Acidic and hydrophobic side chains lie close together on the helical surface of this bacterial Smr domain-containing protein. That poses a chemical problem for a binder, because excluding water is favorable over a nonpolar patch but costly over a carboxylate.

Target sequence: MDEHSLEEPVVVPIEDTLDLHTFRPEEVKELLDDYLEAALVKEFHEVLIIHGKGSGTLRKRVHSILHKHPLVSNIRQAGALQGGWGATIVVLKRN

Starting nanobody (VHH): EVQLLESGGGLVQPGGSLRLSCAASGFDFSELMMSWVRQAPGKGPEWVSGIRGYSGTTYYADSVKGRFTISRDNSKNTLYLQMNSLRAEDTAVYYCARTFRYGGRYTIEYRGQGTLVTVSS

Folding the sequences together gives this model.
Amino acid sequence: MDEHSLEEPVVVPIEDTLDLHTFRPEEVKELLDDYLEAALVKEFHEVLIIHGKGSGTLRKRVHSILHKHPLVSNIRQAGALQGGWGATIVVLKRN
Amino acid sequence: EVQLLESGGGLVQPGGSLRLSCAASGFDFSELMMSWVRQAPGKGPEWVSGIRGYSGTTYYADSVKGRFTISRDNSKNTLYLQMNSLRAEDTAVYYCARTFRYGGRYTIEYRGQGTLVTVSS
């Protein structure tokens, strides 16, 4: 599969939820960079990032990336119905 | 409204160099990935290179790696492509594009009218 393939201008389905919980902590930076930029382009105000509860290593890595991220206005813990400690709500920079 | 205006194209001999520029307006240029996309006569568009706004991380298609350098000046809302060691197969219309990457693919959100680069003896 071509690593840098190009797609013609077409509606790209992107959801307001990204599930990262099966990825290793070192893998998630580029996934988050790509996702947050796409979410901002699609004008989402808030997105849900699922990182899982596990050992907390992935959660800590995700939070470290999000706290420094220039496209992120704020983060907060997800409510129990949205995944609780296994998920984080990200408020994107102004809409 | 988003506007992207390319310049710097022209006729050049093989082995030569050109520098393309793209003036951007109508969005927060510093936040978003910008790319160069080219389209040769009779072919589909080909992604050439990209650069992230906030990190400055650069990406290149294998066909141009080592010969082309993408850069941006966020204070001037300007994207650049330095093209060295040009070959006949680099002949194309070059487009400045606002792009995003998702699912391993680059999607063009907006592109300019393009600037023609012709590499010929």

All structures, and every judgment of whether binding rose, fell or held, were computed rather than measured. Each variant was compared with the parent, meaning the best design at that point. Numbering runs sequentially along each chain and follows no antibody scheme.

## Variant 1: CDR2 and CDR3

Arg52Asn/Tyr54Gln/Phe100Trp was computed to be negative for binding relative to the starting design. It put neutral amides in place of a cation and an aromatic ring in CDR2, and enlarged a ring in CDR3. Neither design could be placed reliably on the target, so contacts could not explain the loss.

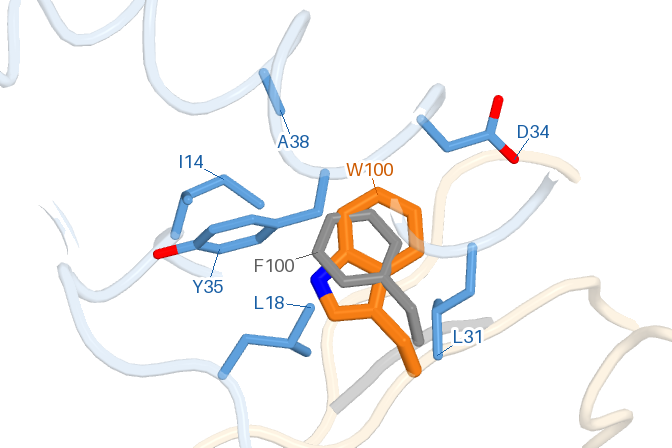
Phe100Trp is shown near target Ile14, Leu31 and Tyr35, with the parent overlaid on the new pose, the old side chain gray, the new one orange and target residues blue. Each close-up shows one of several predicted models, with close polar atoms joined by dashes; the text counts only contacts that most of the models share.

## Variant 2: CDR3 charge

Predicted binding under Arg101Ile/Arg105Gly/Tyr106Ile was impaired. CDR3 lost two positive charges and a phenol. Shedding cations may be unhelpful against an acidic surface, but there was no dependable complex to check that against.

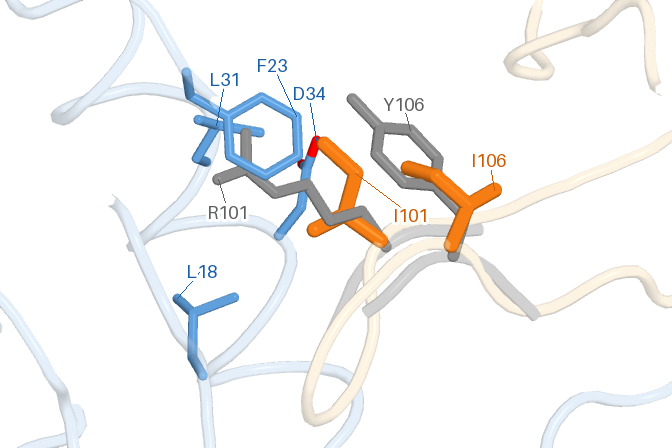
Tyr106Ile and Arg101Ile appear with target Leu18, Phe23, Leu31 and Asp34, the parent overlaid on the new pose.

## Variant 3: CDR1 and CDR3

Leu32Asn/Arg101Tyr/Tyr106Ser was predicted to engage the target less strongly than the parent. CDR1 became more polar, while CDR3 traded a charge for a ring and lost another ring. The binding mode stayed unresolved.

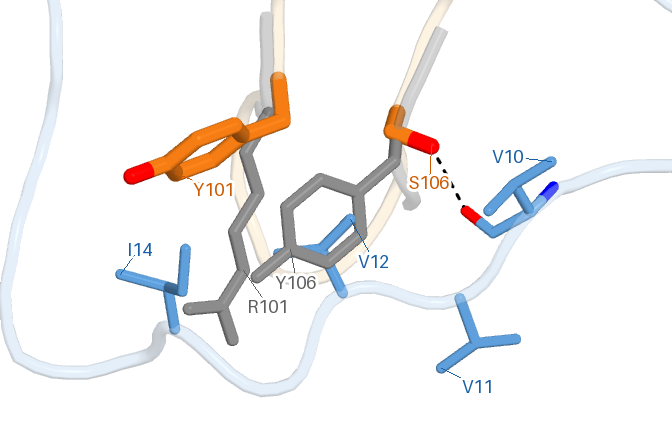
Arg101Tyr and Tyr106Ser appear with target Val10, Val12 and Ile14, the parent superimposed on the new pose.

## Variant 4: position 98

With Arg98Asp, expected affinity was compromised. An arginine at the base of CDR3 often supports the loop, so reversing its charge may have disturbed the binder itself, though the model was too uncertain to tell.

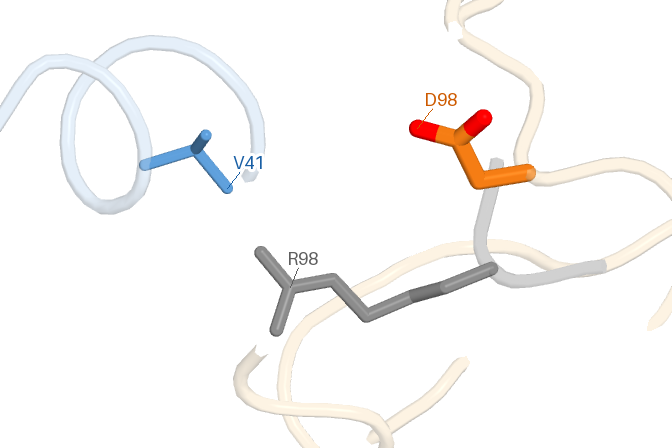
Arg98Asp is shown near target Val41.

## Variant 5: position 106

In the Tyr106Phe variant, modelled recognition of the target was poorer. Only a CDR3 hydroxyl was removed, and no trustworthy contacts showed why it mattered.

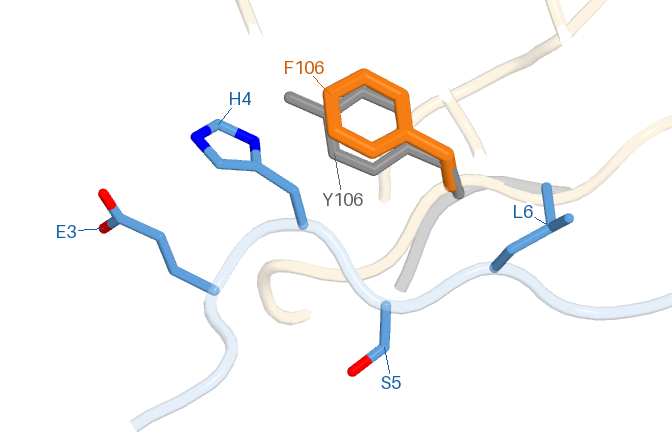
Tyr106Phe is shown with target Glu3, His4, Ser5 and Leu6.

## Variant 6: all three loops

Leu32Ile/Tyr54Leu/Tyr102Trp came out negative for computed binding. The replacements changed branching in CDR1, removed a ring from CDR2 and enlarged one in CDR3. This hydrophobic set still gave no settled orientation.

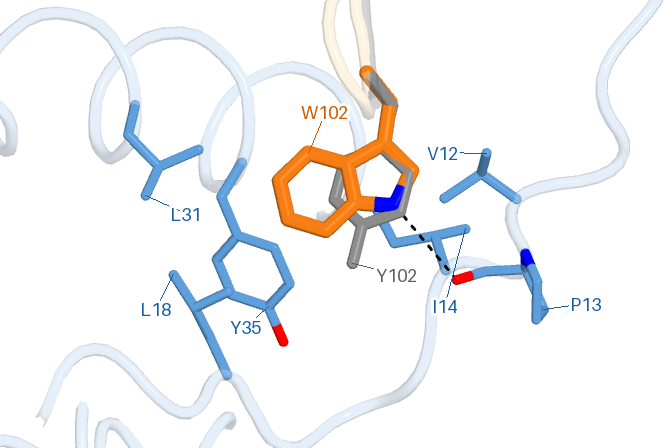
Tyr102Trp is drawn with target Val12, Ile14, Leu18 and Tyr35.

## Variant 7: CDR3 polarity

Binding under Phe100Tyr/Arg101Gln/Gly104Gln was predicted to be impaired. CDR3 gained neutral polar groups while giving up a charge and a flexible glycine. Without a credible complex, their effects could not be separated.

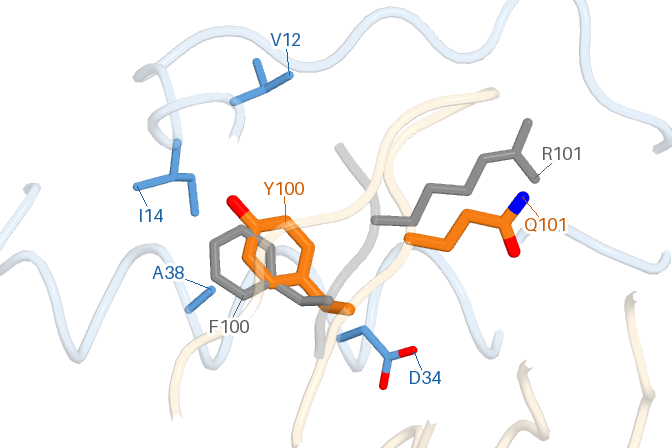
Arg101Gln and Phe100Tyr appear with target Val12, Ile14, Asp34 and Ala38, the parent overlaid on the new pose.

## Variant 8: position 32

Leu32Gln engaged the target less strongly than the parent in the prediction. An amide seemed a poor substitute for this CDR1 hydrocarbon, although its contacts were uncertain. The starting design remained the parent.

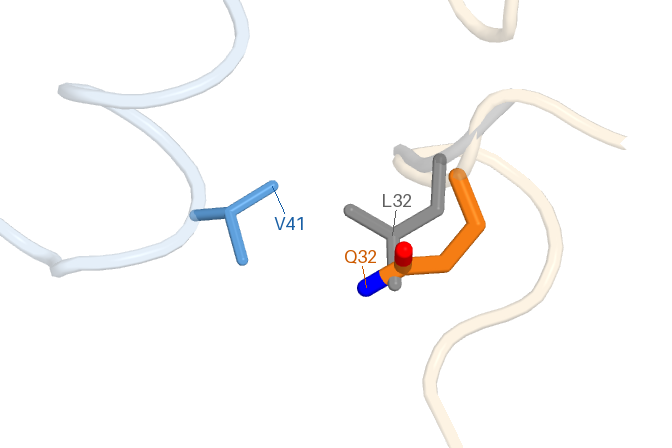
Leu32Gln appears near target Val41, the parent superimposed on the new pose.

## Variant 9: position 54

For Tyr54Phe, predicted affinity improved. The binder now took up a well-defined position, with Phe54 of CDR2 resting against target Asp33, Glu37, His69, Pro70 and Leu71.

A plain ring plausibly suited the proline and leucine without the cost of burying a hydroxyl. Glutamine and leucine, tried here earlier alongside other replacements, had lacked that flat surface. This variant became the parent.

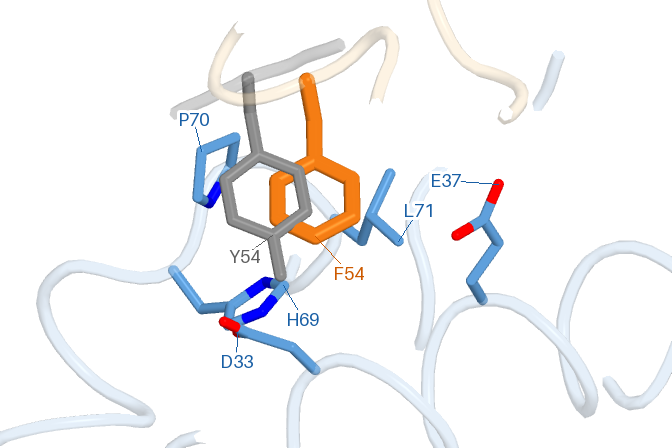
Tyr54Phe is shown with target Asp33, Glu37, His69, Pro70 and Leu71.

## Variant 10: positions 28, 31 and 100

With Asp28Thr/Glu31Phe/Phe100Tyr, modelled recognition was better. In CDR1, Glu31 had only grazed target Glu37, Leu40, Leu71 and Asn95, whereas Phe31 packed against target Leu40, Leu71 and Lys93. Thr28, like the aspartate before it, just brushed target Asn95. In CDR3, Tyr100 kept target Ala38 and Val41 but let go of Val12 and Ile14.

Elsewhere, binder Arg52 lost its salt bridge to target Glu30, and binder Thr107 left target Val12. New CDR1 packing and less negative charge may have outweighed these losses, but no replacement was isolated. All three were carried forward.

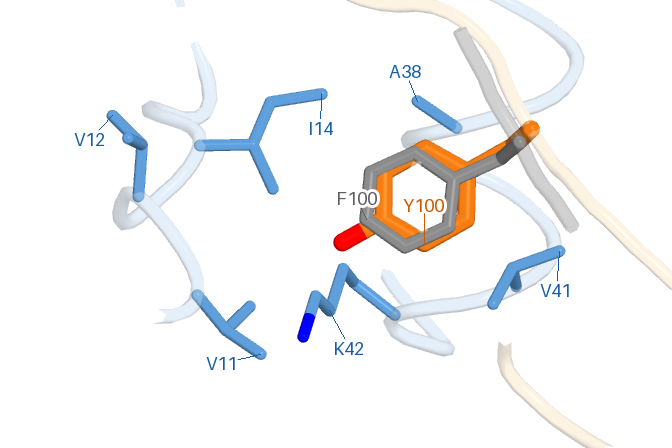
Phe100Tyr is drawn with target Val12, Ile14, Ala38, Val41 and Lys42.

## Variant 11: positions 52, 100 and 107

Arg52His/Tyr100Val/Thr107Lys was computed to be strongly negative for binding. In the parent, Arg52 had formed salt bridges with target Asp34 and Glu37 and leaned on Asp33. Binder Tyr100 had covered target Ala38 and Val41, and binder Thr107 had met target Glu7.

The variant had no reliable placement. Histidine, shorter and mostly neutral, probably could not replace the ion pairs, though the other replacements may also have hurt.

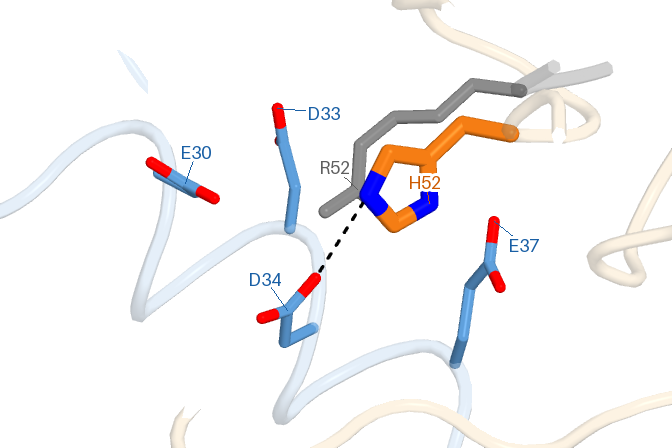
Arg52His is shown with target Glu30, Asp33, Asp34 and Glu37.

## Variant 12: position 109

Predicted binding under Glu109Trp was severely impaired. Glu109 in CDR3 had lain against target Val41, and with tryptophan the complex became ill-defined. The indole may have been too bulky, or the acid may have helped hold the loop's shape.

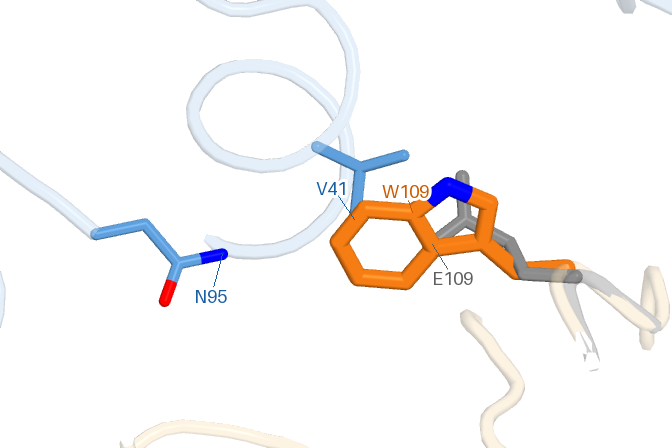
Glu109Trp is shown near target Val41 and Asn95.

## Variant 13: positions 33, 105 and 106

Met33Ala/Arg105Ile/Tyr106Phe was expected to engage the target far less strongly than the parent. The backbone of CDR1 Met33 had hydrogen-bonded to target Glu37. In CDR3, Arg105 had hydrogen-bonded to target Ser5 and touched Glu7. Binder Tyr106 had packed against and hydrogen-bonded to target His4, while pairing its backbone with target Ser5 and Glu7.

No dependable arrangement survived. Losing side-chain hydrogen bonds to the target's N-terminal stretch was one possible cause, consistent with variant 5.

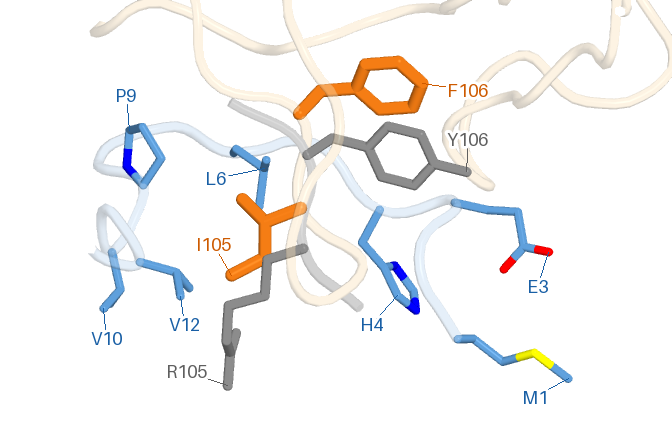
Tyr106Phe and Arg105Ile are drawn with target Glu3, His4, Leu6 and Pro9.

## Variant 14: position 103

With Gly103Trp, computed affinity improved. The CDR3 glycine had made no lasting contact, but tryptophan reached target Leu18, Phe23 and Leu31. Next door, binder Tyr102 gained packing with target Val12 and a hydrogen bond to the backbone of target Glu15, while binder Arg101 stopped packing against target Glu30.

The broad indole most likely paid off by covering a hydrophobic patch that glycine could not reach. This variant became the parent.

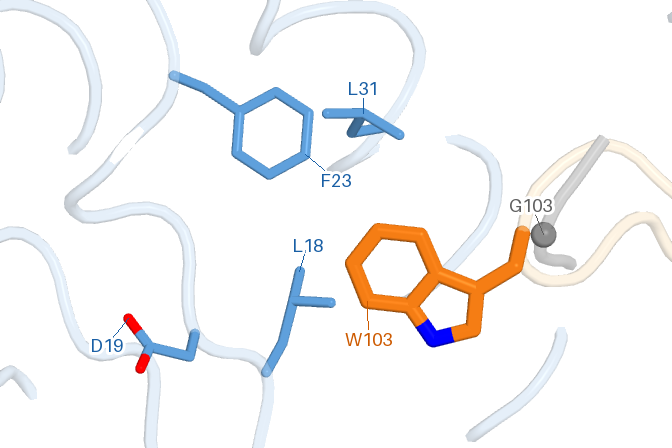
Gly103Trp is shown with target Leu18, Asp19, Phe23 and Leu31.

## Variant 15: positions 32, 102 and 109

In the Leu32Phe/Tyr102Met/Glu109Asp variant, predicted recognition was better. Binder Leu32 had merely skimmed target Glu37, Leu40, Val41 and Asn95, while Phe32 settled onto Leu40, Val41 and Asn95. Binder Met102 kept the tyrosine's contacts with target Ile14 and Tyr35 and added Asp34, giving up Val12 and the Glu15 hydrogen bond. Binder Asp109 stayed against target Val41.

Binder Thr28 also gained hydrogen bonds to target Asn95, and binder Arg101 again packed against target Glu30. Binder Met33 lost its backbone bond to target Glu37, and binder Tyr59 its packing with target Glu30. Fuller hydrophobic coverage by CDR1 was a plausible contributor, but the credit belonged to the set, which was kept whole.

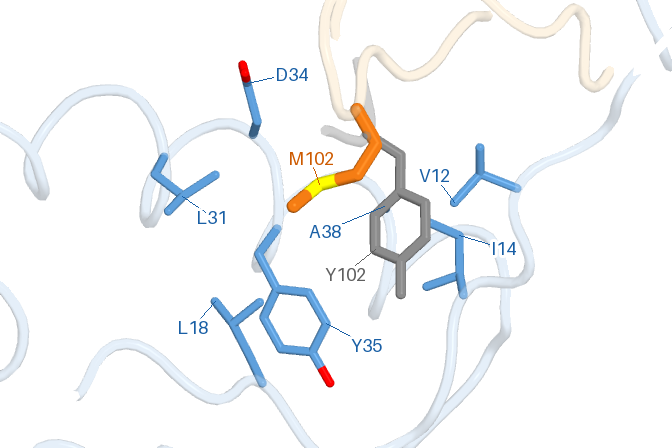
Tyr102Met is drawn with target Val12, Ile14, Asp34 and Tyr35.

## Variant 16: position 52

Arg52Asn was strongly negative for computed binding. The CDR2 arginine had formed salt bridges with target Glu30, Asp34 and Glu37 and lain against Asp33. Asparagine managed only a hydrogen bond to target Glu37, and binder Arg101 lost its packing with target Glu30.

This lone replacement suggested that the acidic cluster needed a long, positively charged partner, in line with variants 1 and 11.

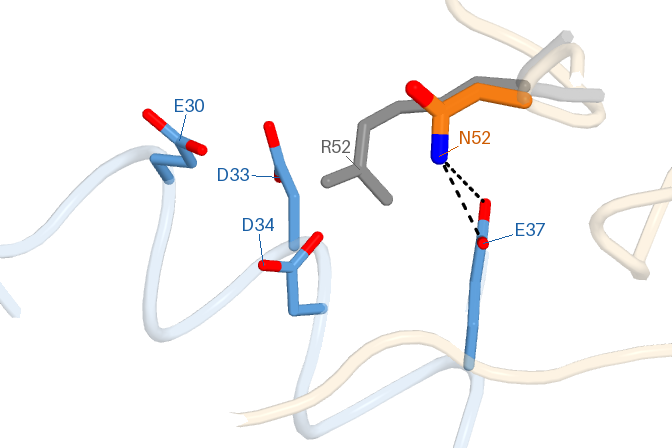
Arg52Asn is shown with target Glu30, Asp33, Asp34 and Glu37.

## Variant 17: positions 100, 101 and 110

Modelled binding under Tyr100Lys/Arg101Trp/Tyr110Arg was greatly impaired. In the parent's CDR3, Tyr100 had covered target Ile14, Ala38, Val41 and Lys42, Arg101 had paired with target Glu30 and Asp34, and Tyr110 had no consistent partner.

The variant could not be positioned with confidence. It probably mismatched both surfaces, offering a charge to a largely nonpolar patch and an indole to the acids.

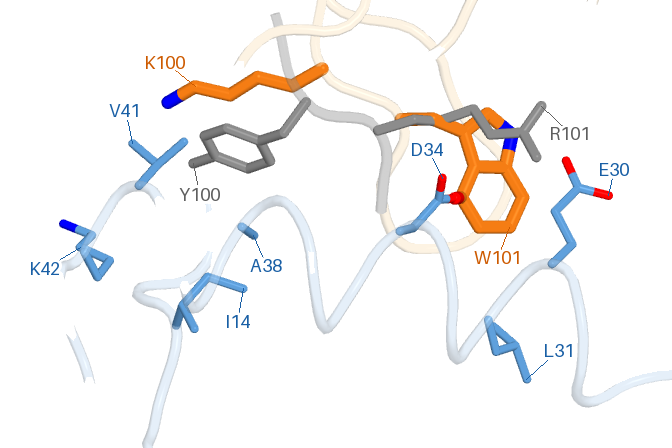
Arg101Trp and Tyr100Lys are drawn with target Ile14, Glu30, Asp34, Ala38 and Val41.

## Variant 18: position 27

Phe27Tyr was predicted to engage the target about as strongly as the parent. Either ring at this CDR1 position made only glancing contact with target Asn95, so the hydroxyl presumably had little to gain or disturb. The parent was retained.

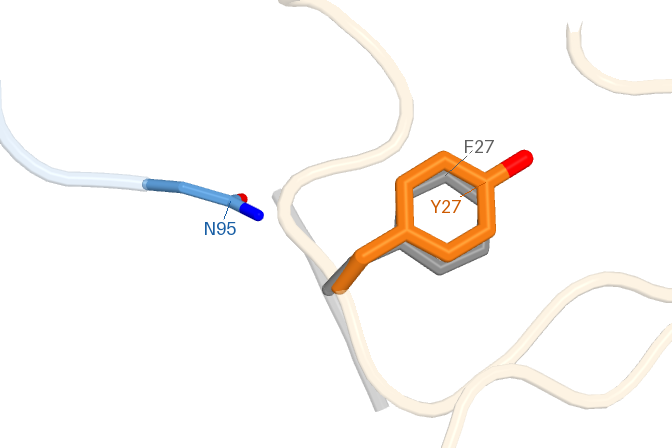
Phe27Tyr is shown near target Asn95.

## What the predictions favored

The best design was variant 15, whose predicted binding was far better than that of the start. It carried Asp28Thr/Glu31Phe/Leu32Phe/Tyr54Phe/Phe100Tyr/Tyr102Met/Gly103Trp/Glu109Asp and had a confidently modelled interface.

Final sequence: EVQLLESGGGLVQPGGSLRLSCAASGFTFSFFMMSWVRQAPGKGPEWVSGIRGFSGTTYYADSVKGRFTISRDNSKNTLYLQMNSLRAEDTAVYYCARTYRMWGRYTIDYRGQGTLVTVSS

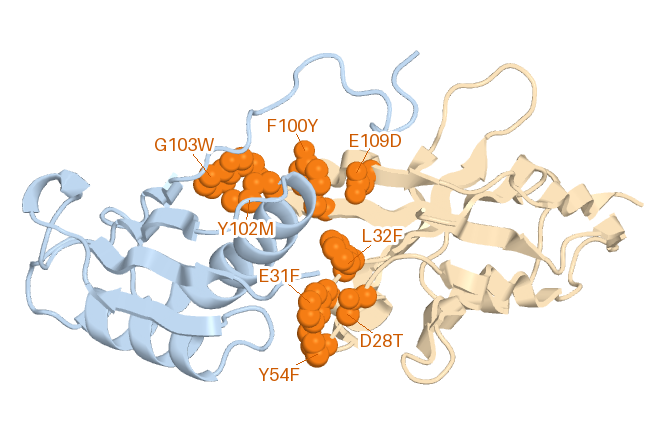
The whole final complex is shown with the target pale blue, the binder pale orange and side chains that differ from the start as orange spheres.

The predictions favored long cations facing the target's acidic helix. Binder Arg52 paired with target Glu30, Asp34 and Glu37, supported by binder Arg101 and by a hydrogen bond from binder Tyr59 to target Glu30.

Around those charges, they favored large hydrophobic side chains. The clearest cases, each tested alone, were binder Phe54 against target Pro70 and Leu71, and binder Trp103 against target Leu18, Phe23 and Leu31. Other preferences rested on combined replacements: binder Phe31 and Phe32 around target Leu40, binder Tyr100 and Met102 around target Ile14, and binder Thr28 as a hydrogen-bond partner for target Asn95. The binder's framework residues Val37, Pro45 and Trp47, with Ile108 of CDR3, provided a nonpolar seat for target Leu6.

The predictions argued against a short neutral residue at binder position 52 and a bulky ring in place of the acid at 109. In the starting design, they also disfavored glutamine at 32, an acid at 98 and removal of the Tyr106 hydroxyl. Every variant that replaced binder Arg101 fared worse as well, though that position was never changed alone.